Engineer: The target is a PTS EIIB type-4 domain-containing protein from Lactobacillales.

Target sequence: MSIELIRIDDRLIHGQVATTWLKDYEIEQVIIADDEINSNEMKKTMAMVAAPTGVRVHIFAVDKFIQVQKENPIKRRTLLLFTNPVDVKKVLDQGIDISEVFIGGMRATSERRRISKAVNISEKEETIFKELDKRGVSLIVQTVPRDERKELSELL

Starting minibinder: MSDEEIDEEFEKLMSSPKFRRLMRNPQNKKVLREIFRILVKMGYSFDEIKEFFDDLYDQVEDLSEKEIRQFIEKALRKAEEQ

In silico complex, binder last:
Amino acid sequence: MSIELIRIDDRLIHGQVATTWLKDYEIEQVIIADDEINSNEMKKTMAMVAAPTGVRVHIFAVDKFIQVQKENPIKRRTLLLFTNPVDVKKVLDQGIDISEVFIGGMRATSERRRISKAVNISEKEETIFKELDKRGVSLIVQTVPRDERKELSELL
Amino acid sequence: MSDEEIDEEFEKLMSSPKFRRLMRNPQNKKVLREIFRILVKMGYSFDEIKEFFDDLYDQVEDLSEKEIRQFIEKALRKAEEQ
């Protein structure tokens, strides 16, 4: 399996996060599975601009990503990006194996509370994270590779 | 909409404090204005364009000045390809 890194970050590919994670894991492509981004040409353009030279970006609606992964399992070294845990659960429910997810960034909104410097979660998202944890998914809060690795459960 | 009206809307958008660092460099301002003009002429609403520039700010806030210039010039090139 060549999905090397699964990450939640609603800023997608940004700054030193992009260069450090992509370099450390020798990532060849980024797959973004997100319905809103897939339907928004300006957001797709921004994600493609943000990628470093030599890293491909593919953007899918979540259901389309599930279909493609089942038909043609990924061979390139891949970062799989989500913007939220609901979509992670959807992919796992459809039988695509997810054993570890890095939570790199979740922006503040009126529904979300702060649990770390870069991560804010809503009550709904917390419920989903707890379900993922019970299903054996390792949930790690870590914005860049040199940050301390923290279990999400320690911050709830 | 005239070029003058488009430039006036650009200046309003860039007056937000978060764009202050970007706007200190006249070359950045020139490139960002061209991107704004292209997006308006392509028919995007000002709300959609605001979202684009908010996303651009988020992408560049941690970058060096050299990296910012490279990023916004790449964004201009992509906008021109549309």
């Amino acid at each position: 399996m060549s999905i090397e890194l699964i990450r939640i970050d609603d800023r997608l590919i940004h700054g030193q996060v992009a260069t450090t994670w992509l370099k450390d894991y020798e990532i060849e492509q980024v797959i973004i599975a997100d319905d809103e981004i897939n339907s928004n040409e300006m957001k797709k353009t921004m994600a493609m601009v943000a990628a470093p030279t030599g890293v491909r970006v593919h953007i899918f609606a979540v259901d389309k990503f599930i279909q493609v992964q089942k038909e043609n399992p990924i061979k390139r070294r891949t970062l799989l990006l989500f913007t939220n845990p609901v979509d992670v659960k959807k992919v796992l429910d459809q039988g695509i194996d997810i054993s570890e997810v890095f939570i790199g960034g979740m922006r503040a909104t009126s529904e979300r509370r702060r649990i770390s410097k870069a991560v804010n979660i809503s009550e709904k998202e917390e419920t989903i994270f707890k379900e993922l944890d019970k299903r054996g998914v390792s949930l790690i809060v870590q914005t860049v590779p040199r940050d301390e690795r923290k279990e999400l459960s320690e911050l709830l | 909409m005239s070029d003058e009206e488009i430039d006036e809307e650009f200046e309003k958008l860039m007056s937000s404090p978060k764009f202050r660092r970007l706007m200190r460099n006249p070359q950045n301002k020139k490139v960002l204005r061209e991107i704004f003009r292209i997006l308006v002429k392509m028919g995007y609403s000002f709300d959609e364009i605001k979202e684009f520039f908010d996303d651009l700010y988020d992408q560049v806030e941690d970058l060096s000045e050299k990296e910012i210039r490279q990023f916004i010039e790449k964004a201009l090139r992509k906008a021109e390809e549309q």

Analyst: Every structure and outcome here reflects how a prediction model sees the interface, rather than a laboratory measurement.

Engineer: What happens on changing the binder's Glu48 to Asp and Gln59 to Glu, both in helix 4?

Analyst: Predicted affinity decreases, so the starting design remains the template for further changes. Glu48 only grazes target Met42, but Gln59 hydrogen-bonds to the backbone of target Arg11 and Ile13 and rests against His14 and Met46. The candidate has no reliable placement. Glutamate lacks glutamine's amide donor, which may matter, though the two changes cannot be separated.

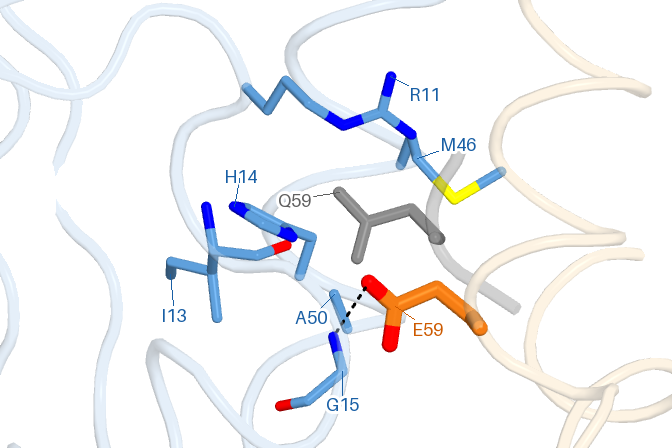
Gln59 to Glu, with the old side chain gray, the new one orange, and target residues including Arg11, Ile13 and His14 blue. Only one of the repeated predictions is pictured each time, with dashes for its possible hydrogen bonds; the discussion ignores those that don't recur across predictions.

Engineer: What about Glu48 to Ala, Ile49 to Val and Glu51 to Tyr in the same helix?

Analyst: Together they are predicted to destabilize the complex. Binder positions 48 and 49 just brush target Met42, while Glu51 forms a salt bridge with target Lys43. Tyrosine cannot keep that charge pair, but with the new pose uncertain, this is only one possible cause.

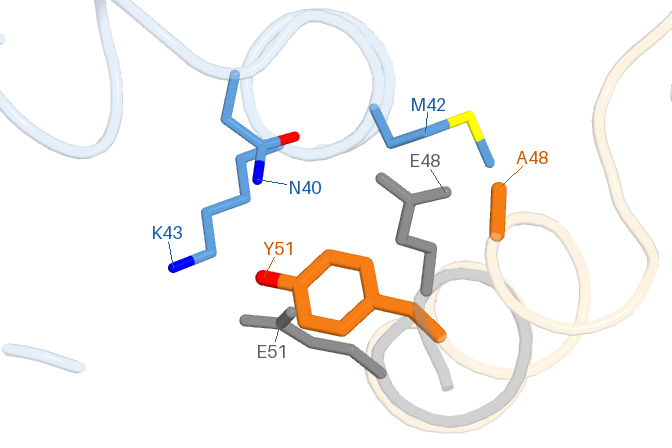
Glu51 to Tyr and Glu48 to Ala, with target Asn40, Met42 and Lys43.

Engineer: And Asp58 to Ile, further along helix 4?

Analyst: Predicted affinity is about the same, and the template stays. Aspartate makes a salt bridge with target Arg107 and a backbone hydrogen bond to Arg11, whereas isoleucine lies against Arg11. That packing may offset the lost polar contacts.

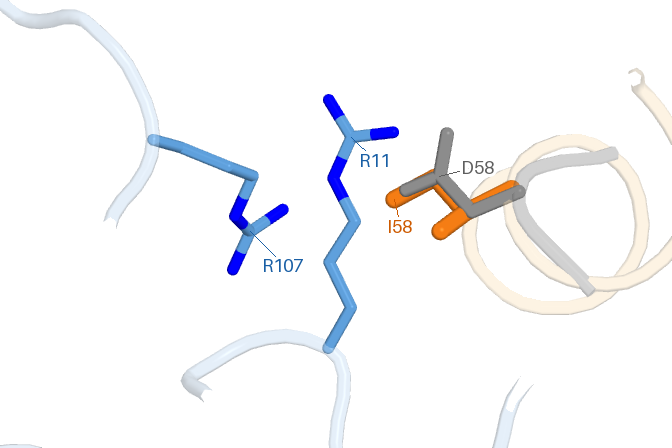
Asp58 to Ile, with target Arg11 and Arg107.

Engineer: How does Glu48 to Gln fare with Lys78 to Ile?

Analyst: Predicted affinity increases, and this candidate becomes the template. Position 48 still only skims target Met42. In helix 5, Lys78 touches target Val49, while Ile78 reaches Thr45 and Met48 as well. Binder Asp55 also gains a salt bridge with target Lys43, and binder Lys74 a hydrogen bond to the target's Met48 backbone. A branched hydrocarbon plausibly suits this largely nonpolar patch, although neither change is tested alone.

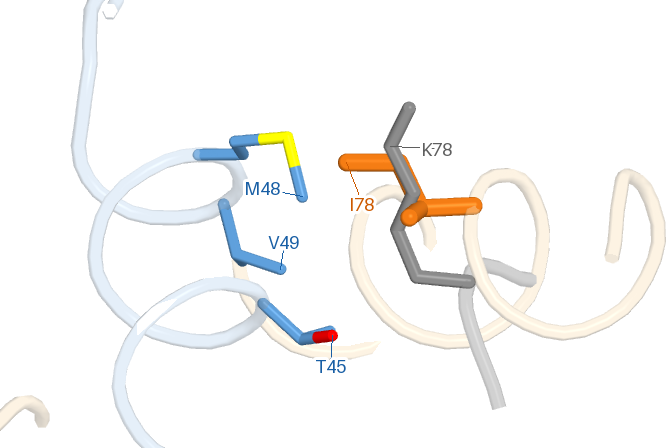
Lys78 to Ile, with target Thr45, Met48 and Val49.

Engineer: What follows from Lys74 to Val and Ile78 to His in helix 5?

Analyst: They are expected to reduce affinity greatly. In the template, Lys74 hydrogen-bonds to the backbone of target Met48, Val49 and Ala51, next to the patch Ile78 covers. No dependable pose emerges for the candidate. Valine's side chain cannot donate those bonds and histidine is more polar than isoleucine, so either could contribute.

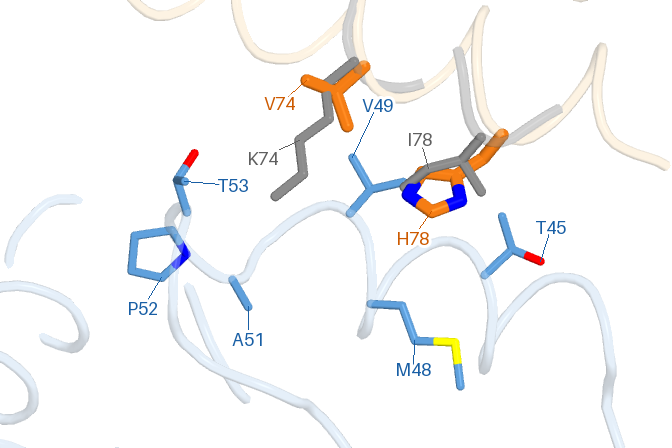
Ile78 to His and Lys74 to Val, with target Thr45, Met48, Val49 and Ala51.

Engineer: And Tyr44 to Lys, Leu56 to Met and Lys66 to Glu?

Analyst: That candidate is inferior by the score. Tyr44, in a binder loop, leans on target Met42, and Leu56 in helix 4 meets target Met46. Lys66 in helix 5 has no lasting target contact. The new arrangement is uncertain, so disturbed packing around the methionines is only an inference.

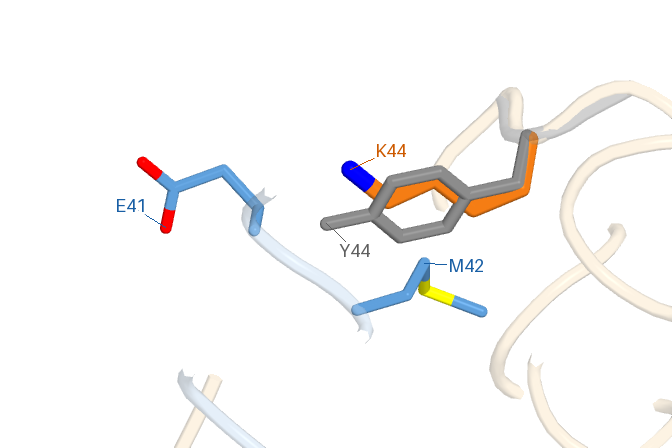
Tyr44 to Lys, laid onto the template's pose, with target Glu41 and Met42.

Engineer: What do Glu51 to Thr and Asp55 to Ile do?

Analyst: Predicted affinity decreases sharply. Both helix 4 acids pair with target Lys43, and Asp55 also sits against target Met46. The model cannot place the candidate convincingly, perhaps because the lysine loses its acidic partners.

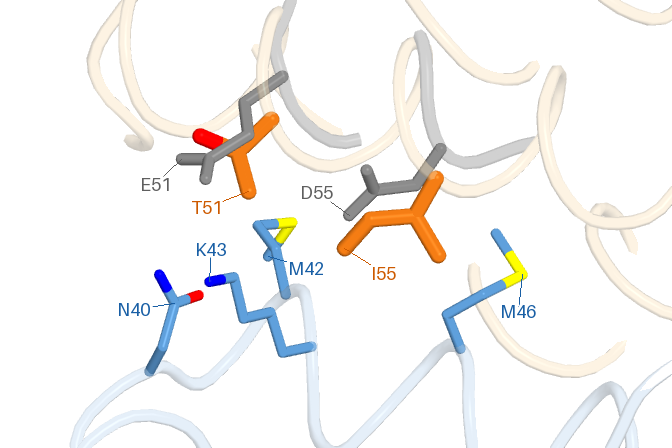
Asp55 to Ile and Glu51 to Thr, with target Asn40, Met42, Lys43 and Met46.

Engineer: What about Asp55 to Asn alone?

Analyst: It is predicted to destabilize the complex severely, leaving no trustworthy pose. Asparagine is nearly the same size as aspartate but neutral. This isolated change suggests that the negative charge facing target Lys43 matters, beyond simply filling the space beside Met46.

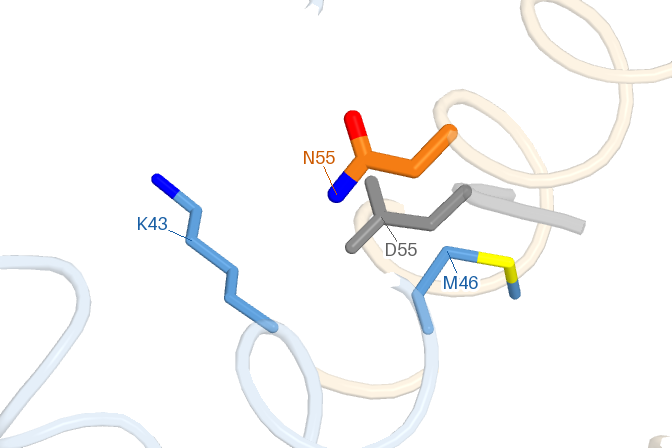
Asp55 to Asn, with target Lys43 and Met46.

Engineer: How about Phe52 to Trp, Asp55 to Tyr and Ile78 to Gln?

Analyst: By the score, the candidate is far inferior, and its binding geometry is unresolved. Phe52 in helix 4 packs against target Met42 and Met46, where tryptophan might be too bulky. The other changes remove the charge facing target Lys43 and put a polar group where isoleucine meets Val49, so the cause may be shared.

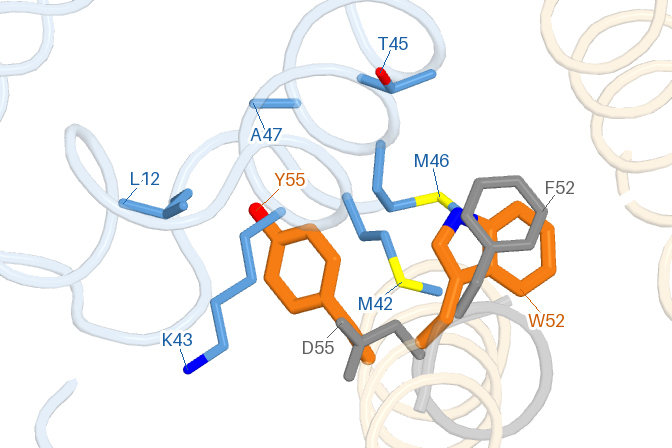
Asp55 to Tyr and Phe52 to Trp, with target Met42, Lys43, Thr45 and Met46.

Engineer: And Lys74 to Met with Ile78 to Val?

Analyst: The pair is expected to reduce affinity steeply, and no clear pose results. Methionine keeps much of lysine's length but lacks the amino group that bonds to the target backbone. Valine stays nonpolar but may reach less of target Thr45, Met48 and Val49.

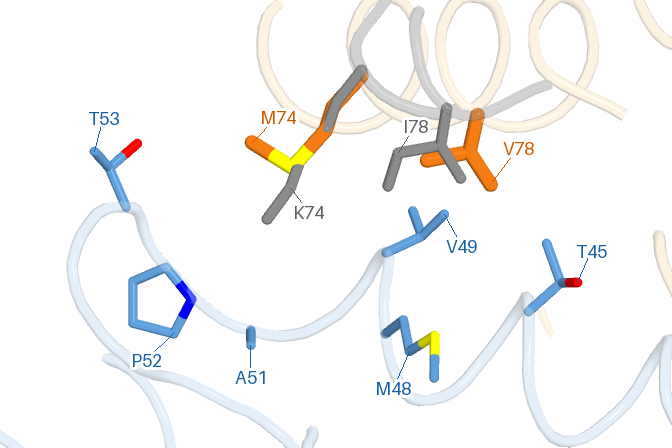
Lys74 to Met and Ile78 to Val, with target Thr45, Met48, Val49 and Ala51.

Engineer: What does Lys74 to Asp do by itself?

Analyst: Predicted affinity decreases greatly, and the binder's placement becomes doubtful. Lys74 meets the backbone around target Val49 and Ala51, where a helix ends. Exposed carbonyl oxygens at a helix end generally welcome a positive donor, so a short, negative side chain is probably a poor match.

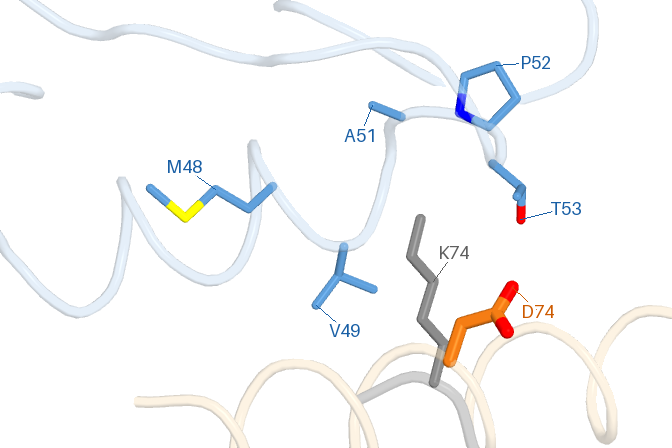
Lys74 to Asp, with target Met48, Val49, Ala51, Pro52 and Thr53.

Engineer: What about Tyr44 to Trp in the binder's loop?

Analyst: It is inferior by the score. Tryptophan keeps tyrosine's contact with target Met42 and adds Glu41. Meanwhile binder Glu51 comes against Met42, and binder Leu39 in helix 3 loses touch with it. The larger ring may rearrange the packing unfavorably, but the contacts do not clearly explain the result.

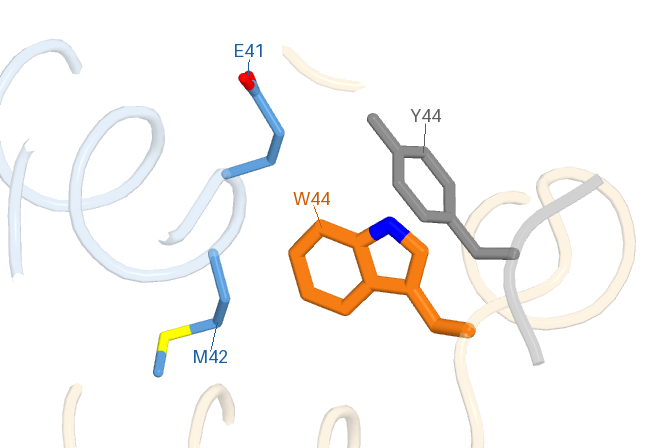
Tyr44 to Trp, with target Glu41 and Met42.

Engineer: How do Val31 to Thr, Ile38 to Val and Asp58 to Glu fare?

Analyst: They are expected to enhance affinity greatly, and all three enter the template. Positions 31 and 38 in helix 3 make no persistent target contact before or after. Asp58 by now only grazes target Arg11, whereas Glu58 forms a salt bridge with target Arg107, plausibly through its longer reach.

Elsewhere, binder Tyr44 gains packing with target Glu41, and binder Phe52 with target Thr45. Binder Glu51 trades its bridge to target Lys43 for a hydrogen bond to Asn40, and binder Lys74 loses its bond to target Met48. The helix 3 changes could act indirectly, so Glu58 cannot take sole credit.

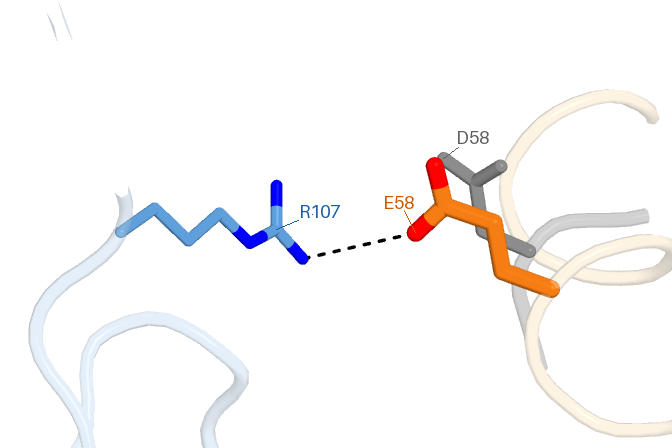
Asp58 to Glu, with target Arg107.

Engineer: And Ser16 to Glu?

Analyst: Predicted affinity is essentially unchanged, so serine stays. Neither residue holds a target contact from this binder loop, which probably explains the indifference.

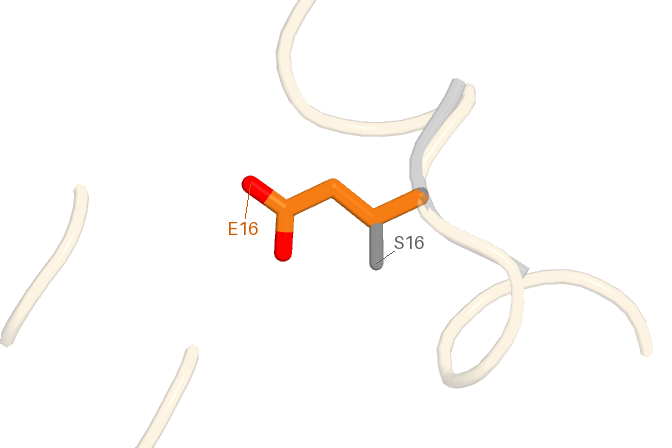
Ser16 to Glu, with no target residue near enough to be drawn.

Engineer: What happens with Glu51 to Gln and Leu56 to Trp?

Analyst: This is predicted to destabilize the complex strongly. Glu51 bonds to target Asn40 and touches Lys43, while Leu56 rests on target Met46. Glutamine can still hydrogen-bond but loses the charge, and tryptophan may crowd the interface. Without a reliable pose, neither explanation is established.

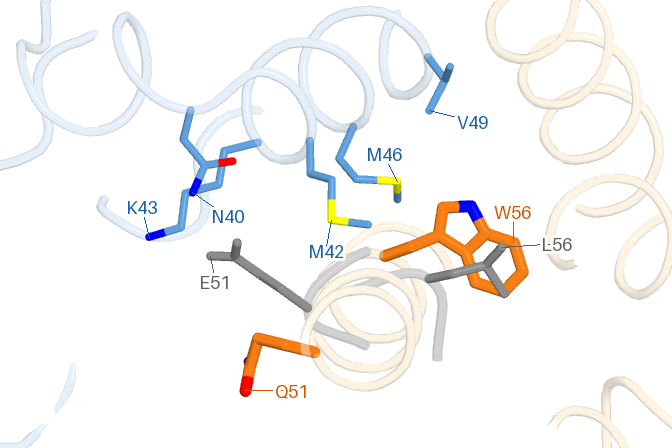
Glu51 to Gln and Leu56 to Trp, with target Asn40, Lys43 and Met46.

Engineer: What about Phe52 to Asp and Gln59 to Met?

Analyst: Predicted affinity decreases by a large margin, with no settled pose. Aspartate puts a charge where phenylalanine covers target Met42, Thr45 and Met46. Methionine cannot reproduce Gln59's hydrogen bond to the target's Ile13 backbone. Both mismatches are plausible causes.

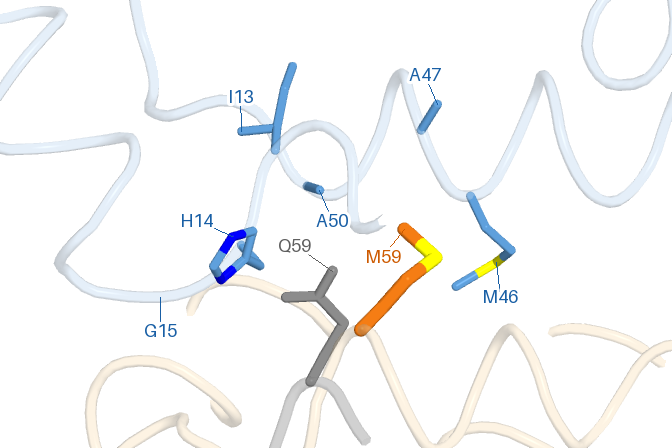
Gln59 to Met, with target Ile13, His14, Gly15 and Met46.

Engineer: And Ala79 to Val in helix 5?

Analyst: It is predicted to stabilize the complex and joins the template. Alanine has no regular target contact, and valine only brushes target Thr45. So light a touch does not really explain the gain, though valine might improve local packing.

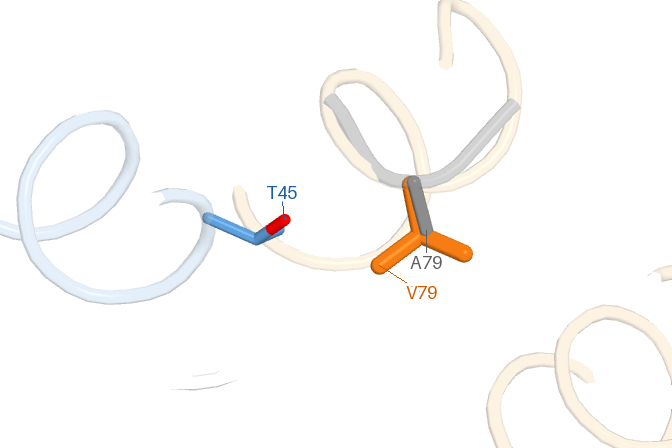
Ala79 to Val, with target Thr45.

Engineer: How does Asp55 to Arg fare?

Analyst: It is far inferior by the score. Arginine keeps contact with target Met46 and adds a hydrogen bond to the Arg11 backbone, but loses the Lys43 salt bridge. Binder Glu51 also loses its bond to target Asn40, while binder Phe52 and Gln59 lose packing with target Thr45 and Met46, respectively. As with asparagine, the missing negative charge is a likely cause.

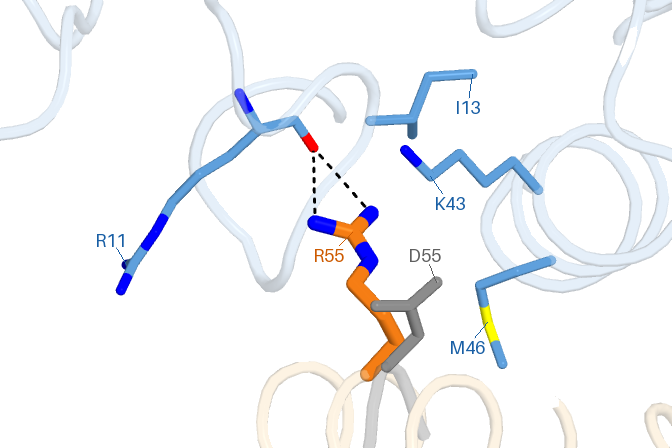
Asp55 to Arg, with target Arg11, Ile13, Lys43 and Met46.

Engineer: Which design is best overall?

Analyst: The one carrying Val31 to Thr, Ile38 to Val, Glu48 to Gln, Asp58 to Glu, Lys78 to Ile and Ala79 to Val. It is far superior to the start by the score, and its interface is confidently predicted.

Final sequence: MSDEEIDEEFEKLMSSPKFRRLMRNPQNKKTLREIFRVLVKMGYSFDQIKEFFDDLYEQVEDLSEKEIRQFIEKALRIVEEQ

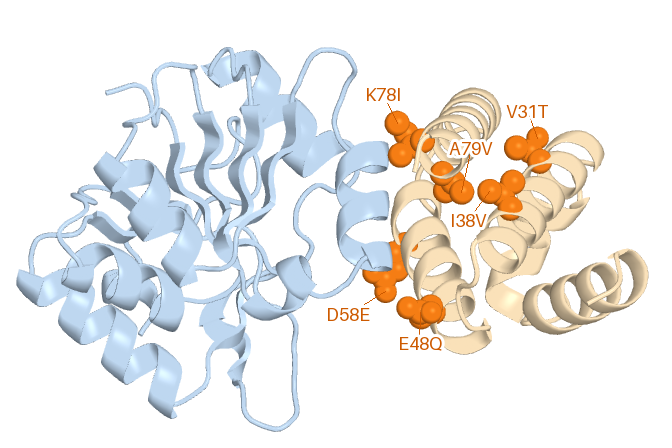
The whole final complex, with the target pale blue, the binder pale orange and side chains that differ from the start as orange spheres.

Engineer: What does this target want from a binder?

Analyst: The predictions favor nonpolar cover for the target's helical Met42, Met46 and Val49. Binder Leu39, Tyr44 and Phe52 gather at Met42, binder Phe52 and Phe71 at Met46, and binder Phe71, Ala75 and Ile78 at Val49.

Around that patch they favor specific polar partners. Single changes best support binder Asp55, an acid facing target Lys43, and binder Lys74, a long positive donor to the target's Val49 and Ala51 backbone. Combined changes also suggest keeping Gln59's amide by the target's Ile13 and Gly15 backbone, Glu51 by target Asn40, and Glu58 by target Arg107, although position 58 tolerates isoleucine in the starting design.

The predictions disfavor neutralizing or reversing the charge at binder position 55, replacing Lys74, and enlarging Tyr44 to Trp. More tentatively, they argue against tryptophan at 52 or 56, a charge at 52, and losing the amide at 59.